# Reading a nanobody's interface with a DUF2007 protein

The starting design was a 116-residue nanobody, modelled against a DUF2007 domain-containing protein from Planococcaceae. The target sequence may represent just one domain of that protein.

Target sequence: MLFSKHKCLIYTAFGNEKYYRVVNKLIEYGVSYETVSISRPSLNVNFARNNTTQYDIYVKEEDKHKAQQVIHV

Starting nanobody: EVQLVESGGGQVETGGSLRLSCQASGSTSGIELYAWFRQRPGKEREFVATIFSFGNPTTYGSSVKGRFTISRDNAKSTVYLQMNSLKPEDTAVYYCYANANPGESWGQGTQVTVSS

Backbone model:
């Protein structure tokens, strides 16, 4: 993933449920976004799964304030 | 790159039904969500429905909830909008949208006209 200098990180979500809720708000209000996802596997090799995908959600700098408002409603 | 082509628009009477289709092509395996938007004459483009590729959760705009259903066929890389109980205010150009993250794509639109 290449970072655009014209994009701002506006939210970091852990797990799909929170990610979908934020993205749905952005889509509902017509805000373009880009996501970088990071899967962080457990350091333990036992059967305890650490399935927490981190989603860093970016928007264009001109949309920053709109995005911040819509994701908190 | 993802290309989207809508079809299924046309003229229908109030109370009628139409099913729109959107065929995705290109690098479709990376698409994380599809959406439908519409633009009424003289109005801004507005949200209609979303569907995520993983698990297929859906969301609808308040004006279409209960009447429209978004769905997809993963094997065909196709998304659908079933529009029931159509009203004259549903007259618009309907656009398919996909986000392959990175990158969003828009279709060219298909006209839906609902007559009285």
């Amino acid at each position: 993933m290449l970072f655009s200098k014209h994009k701002c990180l506006i939210y970091t979500a852990f797990g799909n449920e929170k990610y979908y809720r934020v993205v749905n708000k952005l889509i509902e209000y017509g805000v373009s976004y880009e996501t970088v996802s990071i899967s962080r596997p457990s350091l333990n090799v036992n059967f305890a799964r650490n399935n927490t995908t981190q989603y860093d959600i970016y928007v264009k700098e001109e949309d920053k304030h709109k995005a911040q408002q819509v994701i908190h409603v | 790159e993802v290309q989207l082509v809508e079809s299924g628009g046309g003229q229908v009477e109030t109370g009628g039904s139409l099913r729109l289709s959107c065929q995705a092509s290109g690098s479709t395996s990376g698409i994380e969500l599809y959406a439908w938007f519409r633009q009424r004459p003289g109005k801004e483009r507005e949200f209609v429905a979303t569907i995520f590729s993983f698990g297929n959760p859906t969301t609808y705009g308040s004006s279409v909830k209960g009447r429209f259903t978004i769905s997809r066929d993963n094997a065909k890389s196709t998304v659908y909008l079933q529009m029931n109980s159509l009203k004259p205010e549903d007259t618009a150009v309907y656009y398919c949208y996909a986000n392959a993250n990175p990158g969003e794509s828009w279709g060219q639109g298909t006209q839906v006209t609902v007559s009285s």

All structures and binding effects described here were computed, not measured. Residues are numbered sequentially along each chain, without an antibody numbering scheme.

The nanobody sat across a target helix and the loop and strand that follow it. Its CDR1 touched target Tyr19 through Glu32, while CDR2 covered target Tyr20, Val23 and Asn24. Binder Phe37, Phe47, Thr50 and Tyr97 gathered around target Ile27. Beyond the helix, CDR3 ran along target Ser32 to Thr35, and binder Leu33 and Asn99 rested against target Tyr33.

Each candidate carried one substitution, made in the best design so far, the incumbent, and was compared with it.

## CDR3 at target Tyr33 and CDR2 beside the helix

Our calculations indicated that N99A disfavored complex formation. Binder Asn99 had lain against target Tyr33, and alanine offers less surface and no polar side chain. The candidate could not be placed reliably on the target, however, so the structural cause remained uncertain.

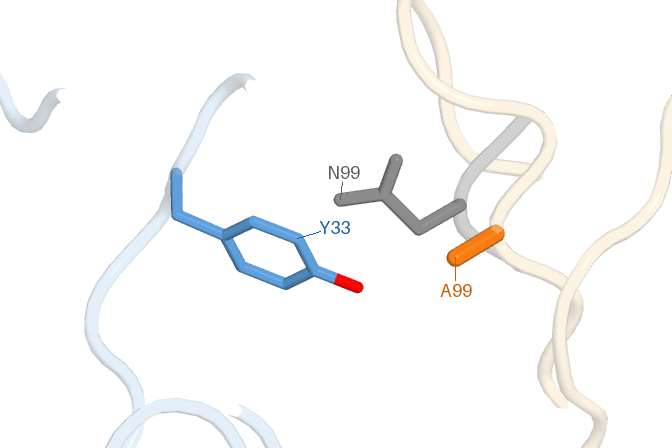
N99A beside target Tyr33, with the old side chain in gray, the new one in orange and the target's residue in blue. The close-ups each come from a single predicted structure, whose polar contacts are dashed; the discussion ignores those that don't recur across predictions.

N56G probably made a better binder, according to the prediction. Asn56 in CDR2 had no lasting contact with the target, and glycine only grazed target Tyr20. Binder Thr59 even lost its hydrogen bond to target Asn24. The contacts did not explain the gain, though glycine's backbone freedom may have let the loop settle more comfortably. This candidate became the incumbent.

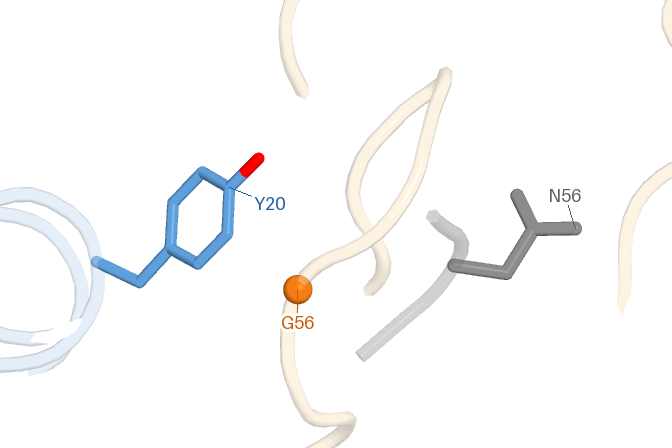
N56G near target Tyr20, with the old binder laid onto the new pose.

Consider N99K, which was predicted to help binding. In the incumbent, binder Asn99 both leaned on target Tyr33 and hydrogen-bonded to its backbone. Lysine preserved those interactions and added a salt bridge to target Glu34. That glutamate also gained a hydrogen bond from the backbone of binder Gly103, while losing its packing with Pro102. A long, flexible side chain with a positive tip plausibly suited a spot between an aromatic ring and an acid. Lys99 was carried forward.

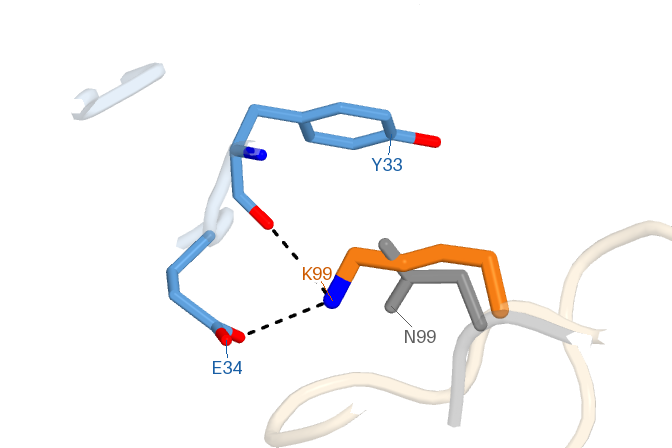
N99K with target Tyr33 and Glu34.

The calculations showed K99R strongly disfavoring the complex. Arginine kept the packing and backbone hydrogen bond at target Tyr33, but target Glu34 lost both the salt bridge and its bond to binder Gly103. Positive charge alone was evidently insufficient, perhaps because arginine's broad, flat tip could not sit where lysine's compact one did.

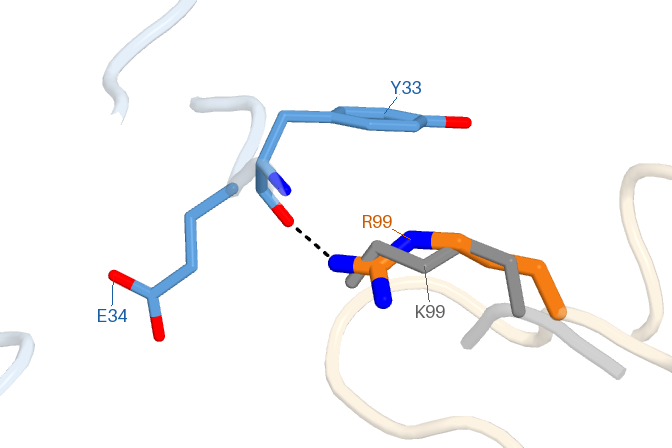
K99R with target Tyr33 and Glu34.

The reversal G56N came out as a probably weaker binder. Restoring asparagine removed the light touch on target Tyr20 and put no steady contact in its place. Glycine was thus preferred with either Asn99 or Lys99 in the binder, consistent with an effect on the shape of CDR2.

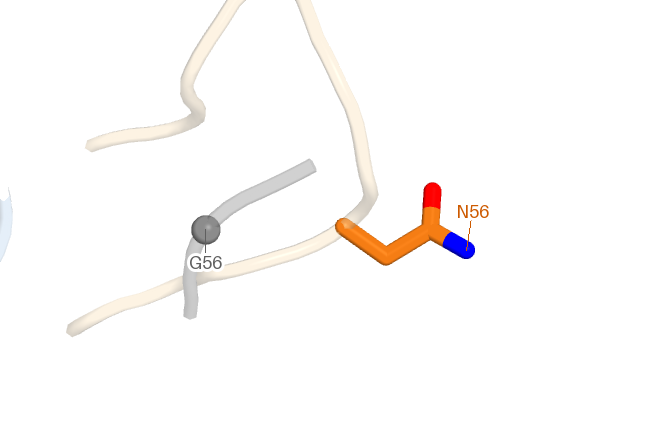
G56N, with the old binder laid onto the new pose and no target residue close enough to draw.

## Around target Ile27

Next came Y97M, which hurt predicted binding. Binder Tyr97 had pressed against target Ile27, whereas methionine only brushed it. Farther along CDR3, Lys99 and Gly103 lost their polar links to target Glu34, and Pro102 settled against it again. The aromatic ring may therefore have both covered Ile27 and helped position the loop.

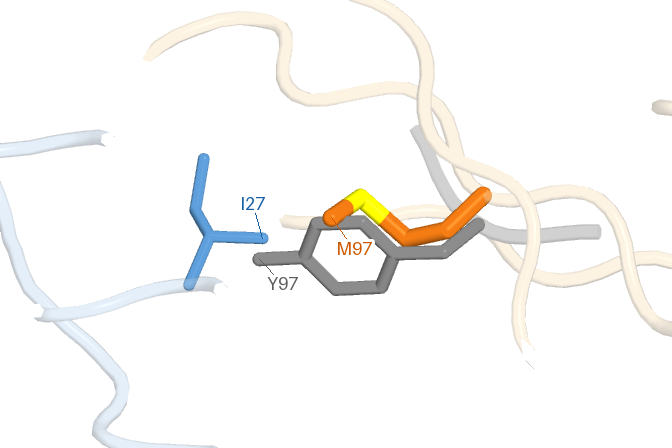
Y97M beside target Ile27.

Our calculations indicated that L33R was roughly neutral toward complex formation. In this incumbent, binder Leu33 rested on target Ile27. Arginine kept that contact, reached target Val23 and hydrogen-bonded to target Asn24 and Tyr33. Meanwhile, the hydrogen bonds from binder Thr50 to Asn24 and from the Phe54 backbone to target Tyr20 disappeared. Gains and losses seemed to cancel, and Leu33 stayed.

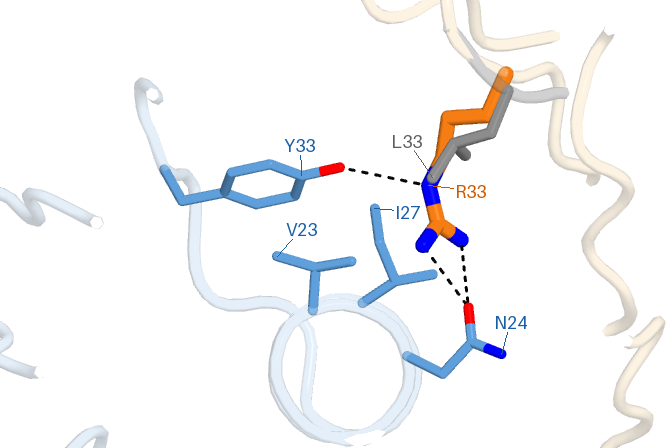
L33R among target Val23, Asn24, Ile27 and Tyr33.

For L33F, the forecast was a much worse binder. Phenylalanine touched target Tyr33 as well as Ile27, but binder Tyr97 lost its hold on Ile27, and the backbone bond from binder Phe54 to target Tyr20 broke. Since the long but flexible arginine had been tolerated, the likely problem was a rigid ring crowding its neighbors.

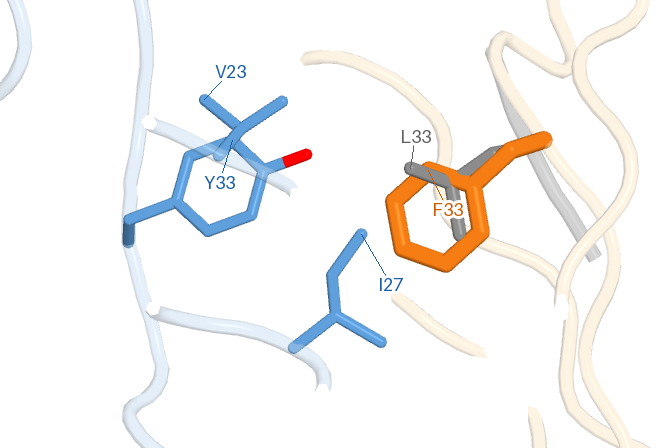
L33F among target Val23, Ile27 and Tyr33.

## The helix face at Tyr20 and the loop at Tyr33

Take T59Y, which improved modelled binding. Binder Thr59 had contacted only target Asn24, while tyrosine stretched across both Asn24 and Tyr20, a helical turn apart. This wider coverage apparently outweighed the loss of binder Thr50's packing on target Ile27 and of the Phe54 backbone bond to Tyr20. The new incumbent carried Gly56, Tyr59 and Lys99.

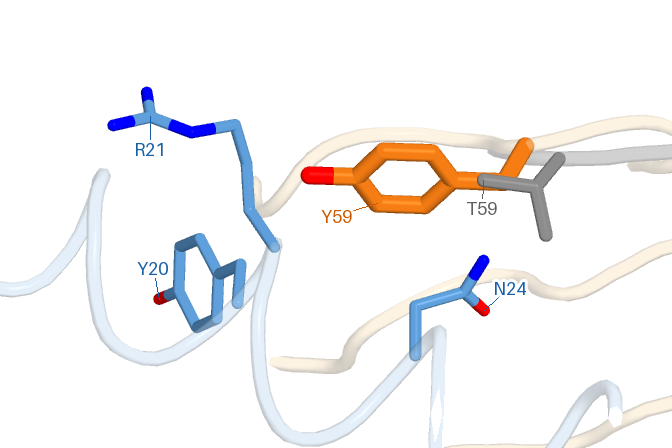
T59Y against target Tyr20, Arg21 and Asn24.

By our calculations, K99A made the complex less favorable. In the new incumbent, binder Lys99 no longer showed its salt bridge, but it still lay against target Tyr33 and bonded to its backbone. Alanine lost the bond and scarcely reached the residue, and binder Phe52 slipped off target Asn24. Lysine's value thus seemed to extend beyond charge pairing.

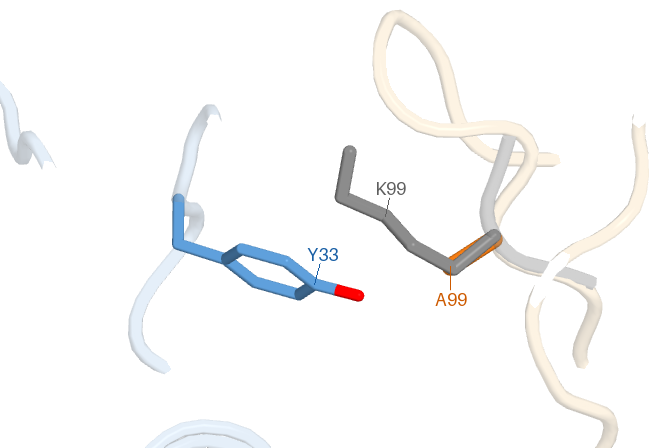
K99A beside target Tyr33.

Y59F registered as a probably neutral change. Phenylalanine maintained the packing on target Tyr20 and Asn24 and added contact with Arg21. Removing the hydroxyl at no clear cost suggested that the ring supplied most of the benefit at binder position 59. The incumbent kept its tyrosine.

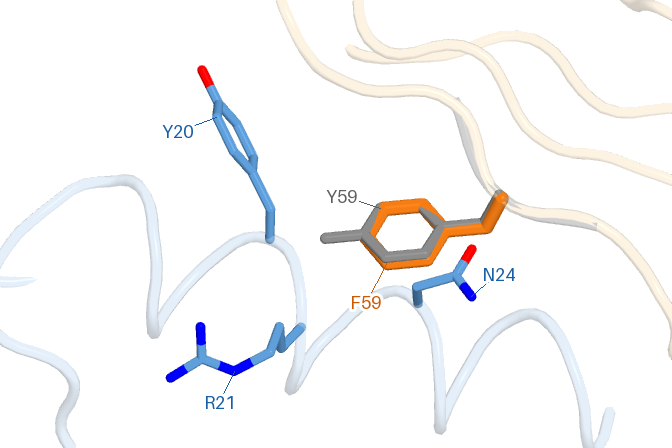
Y59F against target Tyr20, Arg21 and Asn24.

## CDR3 along the target's loop and strand

Then there was P102G, which left predicted binding about the same. Binder Pro102 had only skimmed target Glu34, and glycine traded this for an equally faint contact with target Leu2. Binder Tyr59 gained a hydrogen bond to the backbone of target Arg21, while binder Asn101 stopped packing against target Thr35. Proline's rigidity appeared dispensable, but the substitution was not adopted.

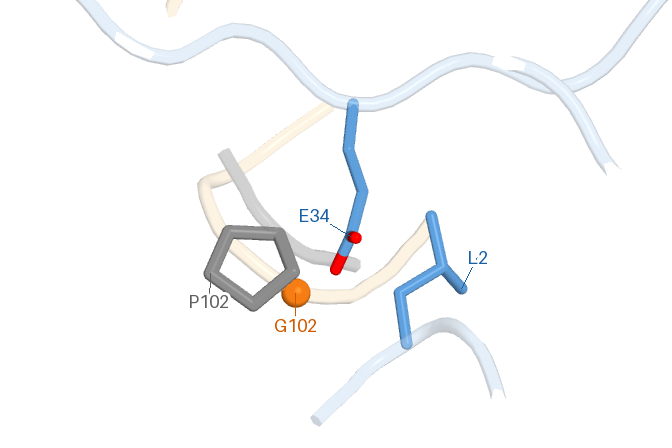
P102G with target Leu2 and Glu34.

The calculations found A100M essentially neutral. Neither alanine nor methionine made a steady contact with the target, so the extra hydrophobic surface presumably had nothing to bury itself against. Binder Ala100 remained.

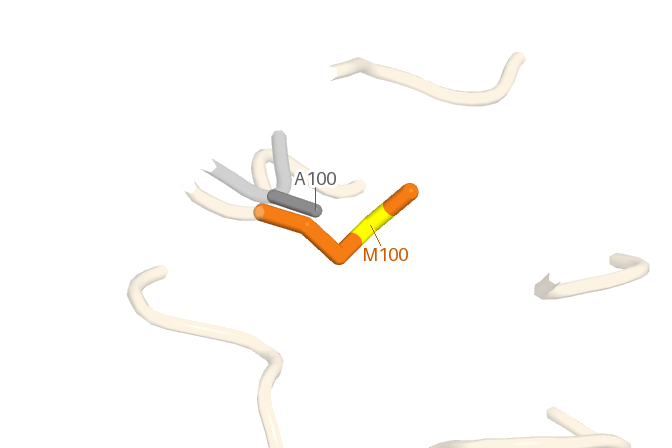
A100M, with no target residue near enough to be drawn.

The prediction for K99L was a far weaker binder. Leucine still packed against target Tyr33 but could not supply lysine's hydrogen bond to its backbone. Binder Asn101 also lost its packing and hydrogen bond at target Thr35, Phe47 left target Ile27, and Phe52 left target Asn24. A new bond from binder Tyr59 to the backbone of target Arg21 did not compensate. Such scattered losses suggested that the branched side chain had disturbed how the whole nanobody sat.

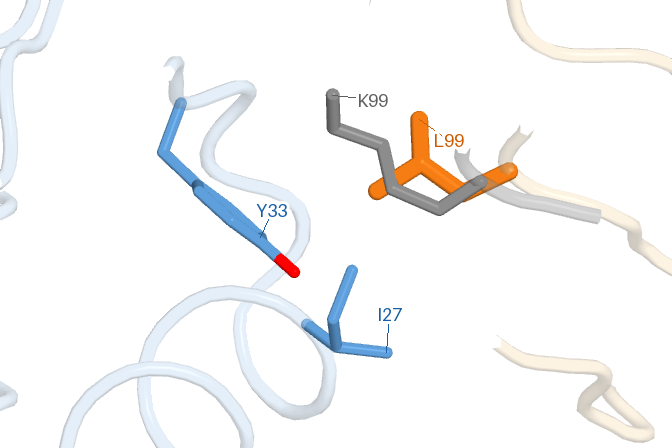
K99L with target Ile27 and Tyr33.

Consider N101S, which made little difference to computed binding. Serine gave up binder Asn101's packing on target Thr35 but retained the hydrogen bond to its backbone. That bond, which either small polar side chain could make, was plausibly the more useful interaction. Asn101 stayed in place.

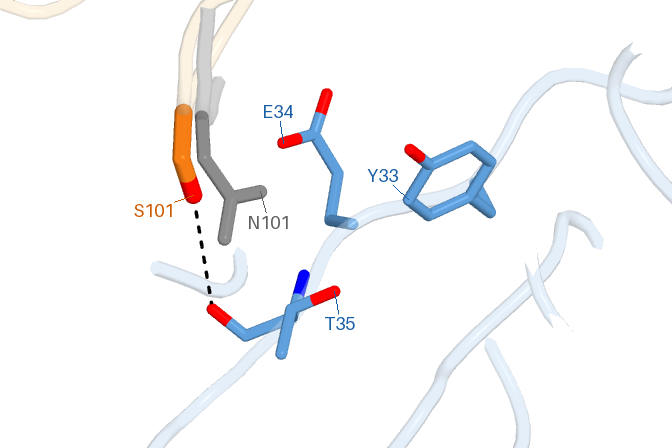
N101S alongside target Tyr33, Glu34 and Thr35.

## The center and rim of the interface

Our calculations indicated that A35M heavily disfavored complex formation. Binder Ala35 had only just reached target Ile27, whereas methionine packed against both Ile27 and Asn24. The surrounding contacts rearranged: binder Tyr59 met target Arg21 and Lys99 met Ile27, but Phe47 lost Ile27 and Phe52 lost Asn24. Methionine probably wedged into space that those aromatic side chains needed to reach the helix.

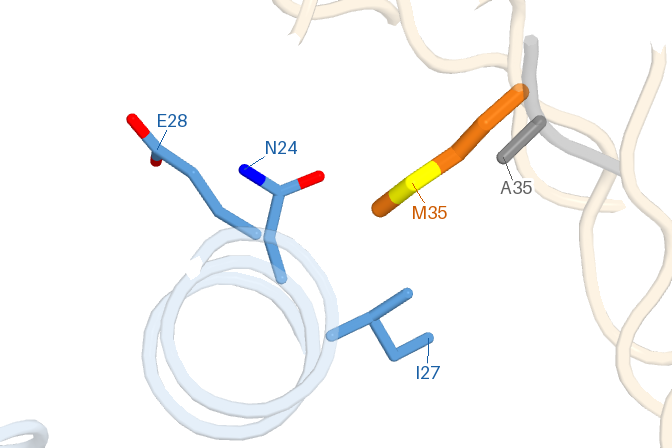
A35M facing target Asn24, Ile27 and Glu28.

K99V was modelled as a likely poorer binder. Valine preserved contact with target Tyr33 but not the hydrogen bond to its backbone. Binder Phe52 again lost target Asn24, although Asn101 gained a hydrogen bond to target Thr35. As with alanine and leucine, a nonpolar side chain seemed unable to replace lysine's combination of reach and polarity.

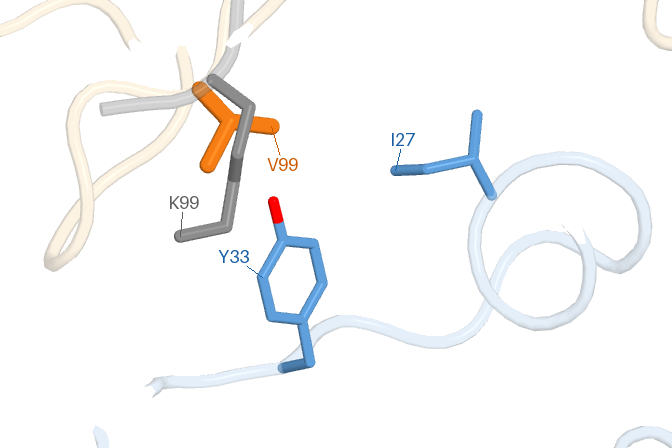
K99V with target Ile27 and Tyr33.

As for F54P, it left expected binding largely unchanged. Binder Phe54 had already lost its backbone bond to target Tyr20, and neither it nor proline engaged the target consistently. That probably explained why so drastic a change in chemistry was tolerated. The incumbent stood.

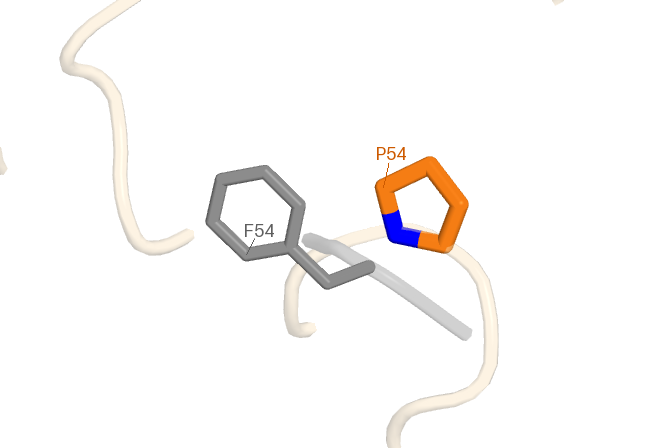
F54P, with no target residue within drawing distance.

## What this target wants from a binder

The best design combined N56G, T59Y and N99K. Its predicted binding was far better than that of the starting nanobody, with moderate confidence in the modelled interface.

Final nanobody: EVQLVESGGGQVETGGSLRLSCQASGSTSGIELYAWFRQRPGKEREFVATIFSFGGPTYYGSSVKGRFTISRDNAKSTVYLQMNSLKPEDTAVYYCYAKANPGESWGQGTQVTVSS

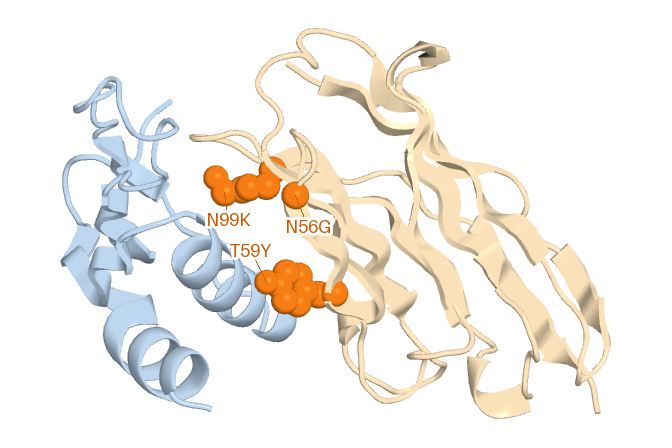
The whole final complex, with the target in pale blue, the binder in pale orange and the side chains that differ from the start as orange spheres.

Along the target helix, the predictions favored broad aromatic coverage. Binder Phe37, Phe47 and Tyr97 joined Leu33 around target Ile27, while Phe52, Pro57 and Tyr59 covered the patch around target Tyr20 and Asn24. Tyrosine and phenylalanine served about equally at binder position 59, tyrosine beat methionine at 97, and glycine beat asparagine at 56 despite hardly touching the target.

Along the loop and strand, they favored polar side chains able to reach the target's backbone. Lysine was the best residue tried at binder position 99, facing target Tyr33, and either asparagine or serine suited position 101, facing target Thr35. Hydrogen bonds from binder Glu32, Thr50 and Glu104 to target Tyr19, Asn24 and Ser32, respectively, completed the interface, though those binder positions were never varied.

The predictions argued against replacing binder Lys99, even with arginine, and against crowding target Ile27 with phenylalanine at binder position 33 or methionine at 35, where new contacts came at the expense of established ones. The substitutions tried at the peripheral binder positions 54, 100 and 102 were tolerated but offered no predicted gain.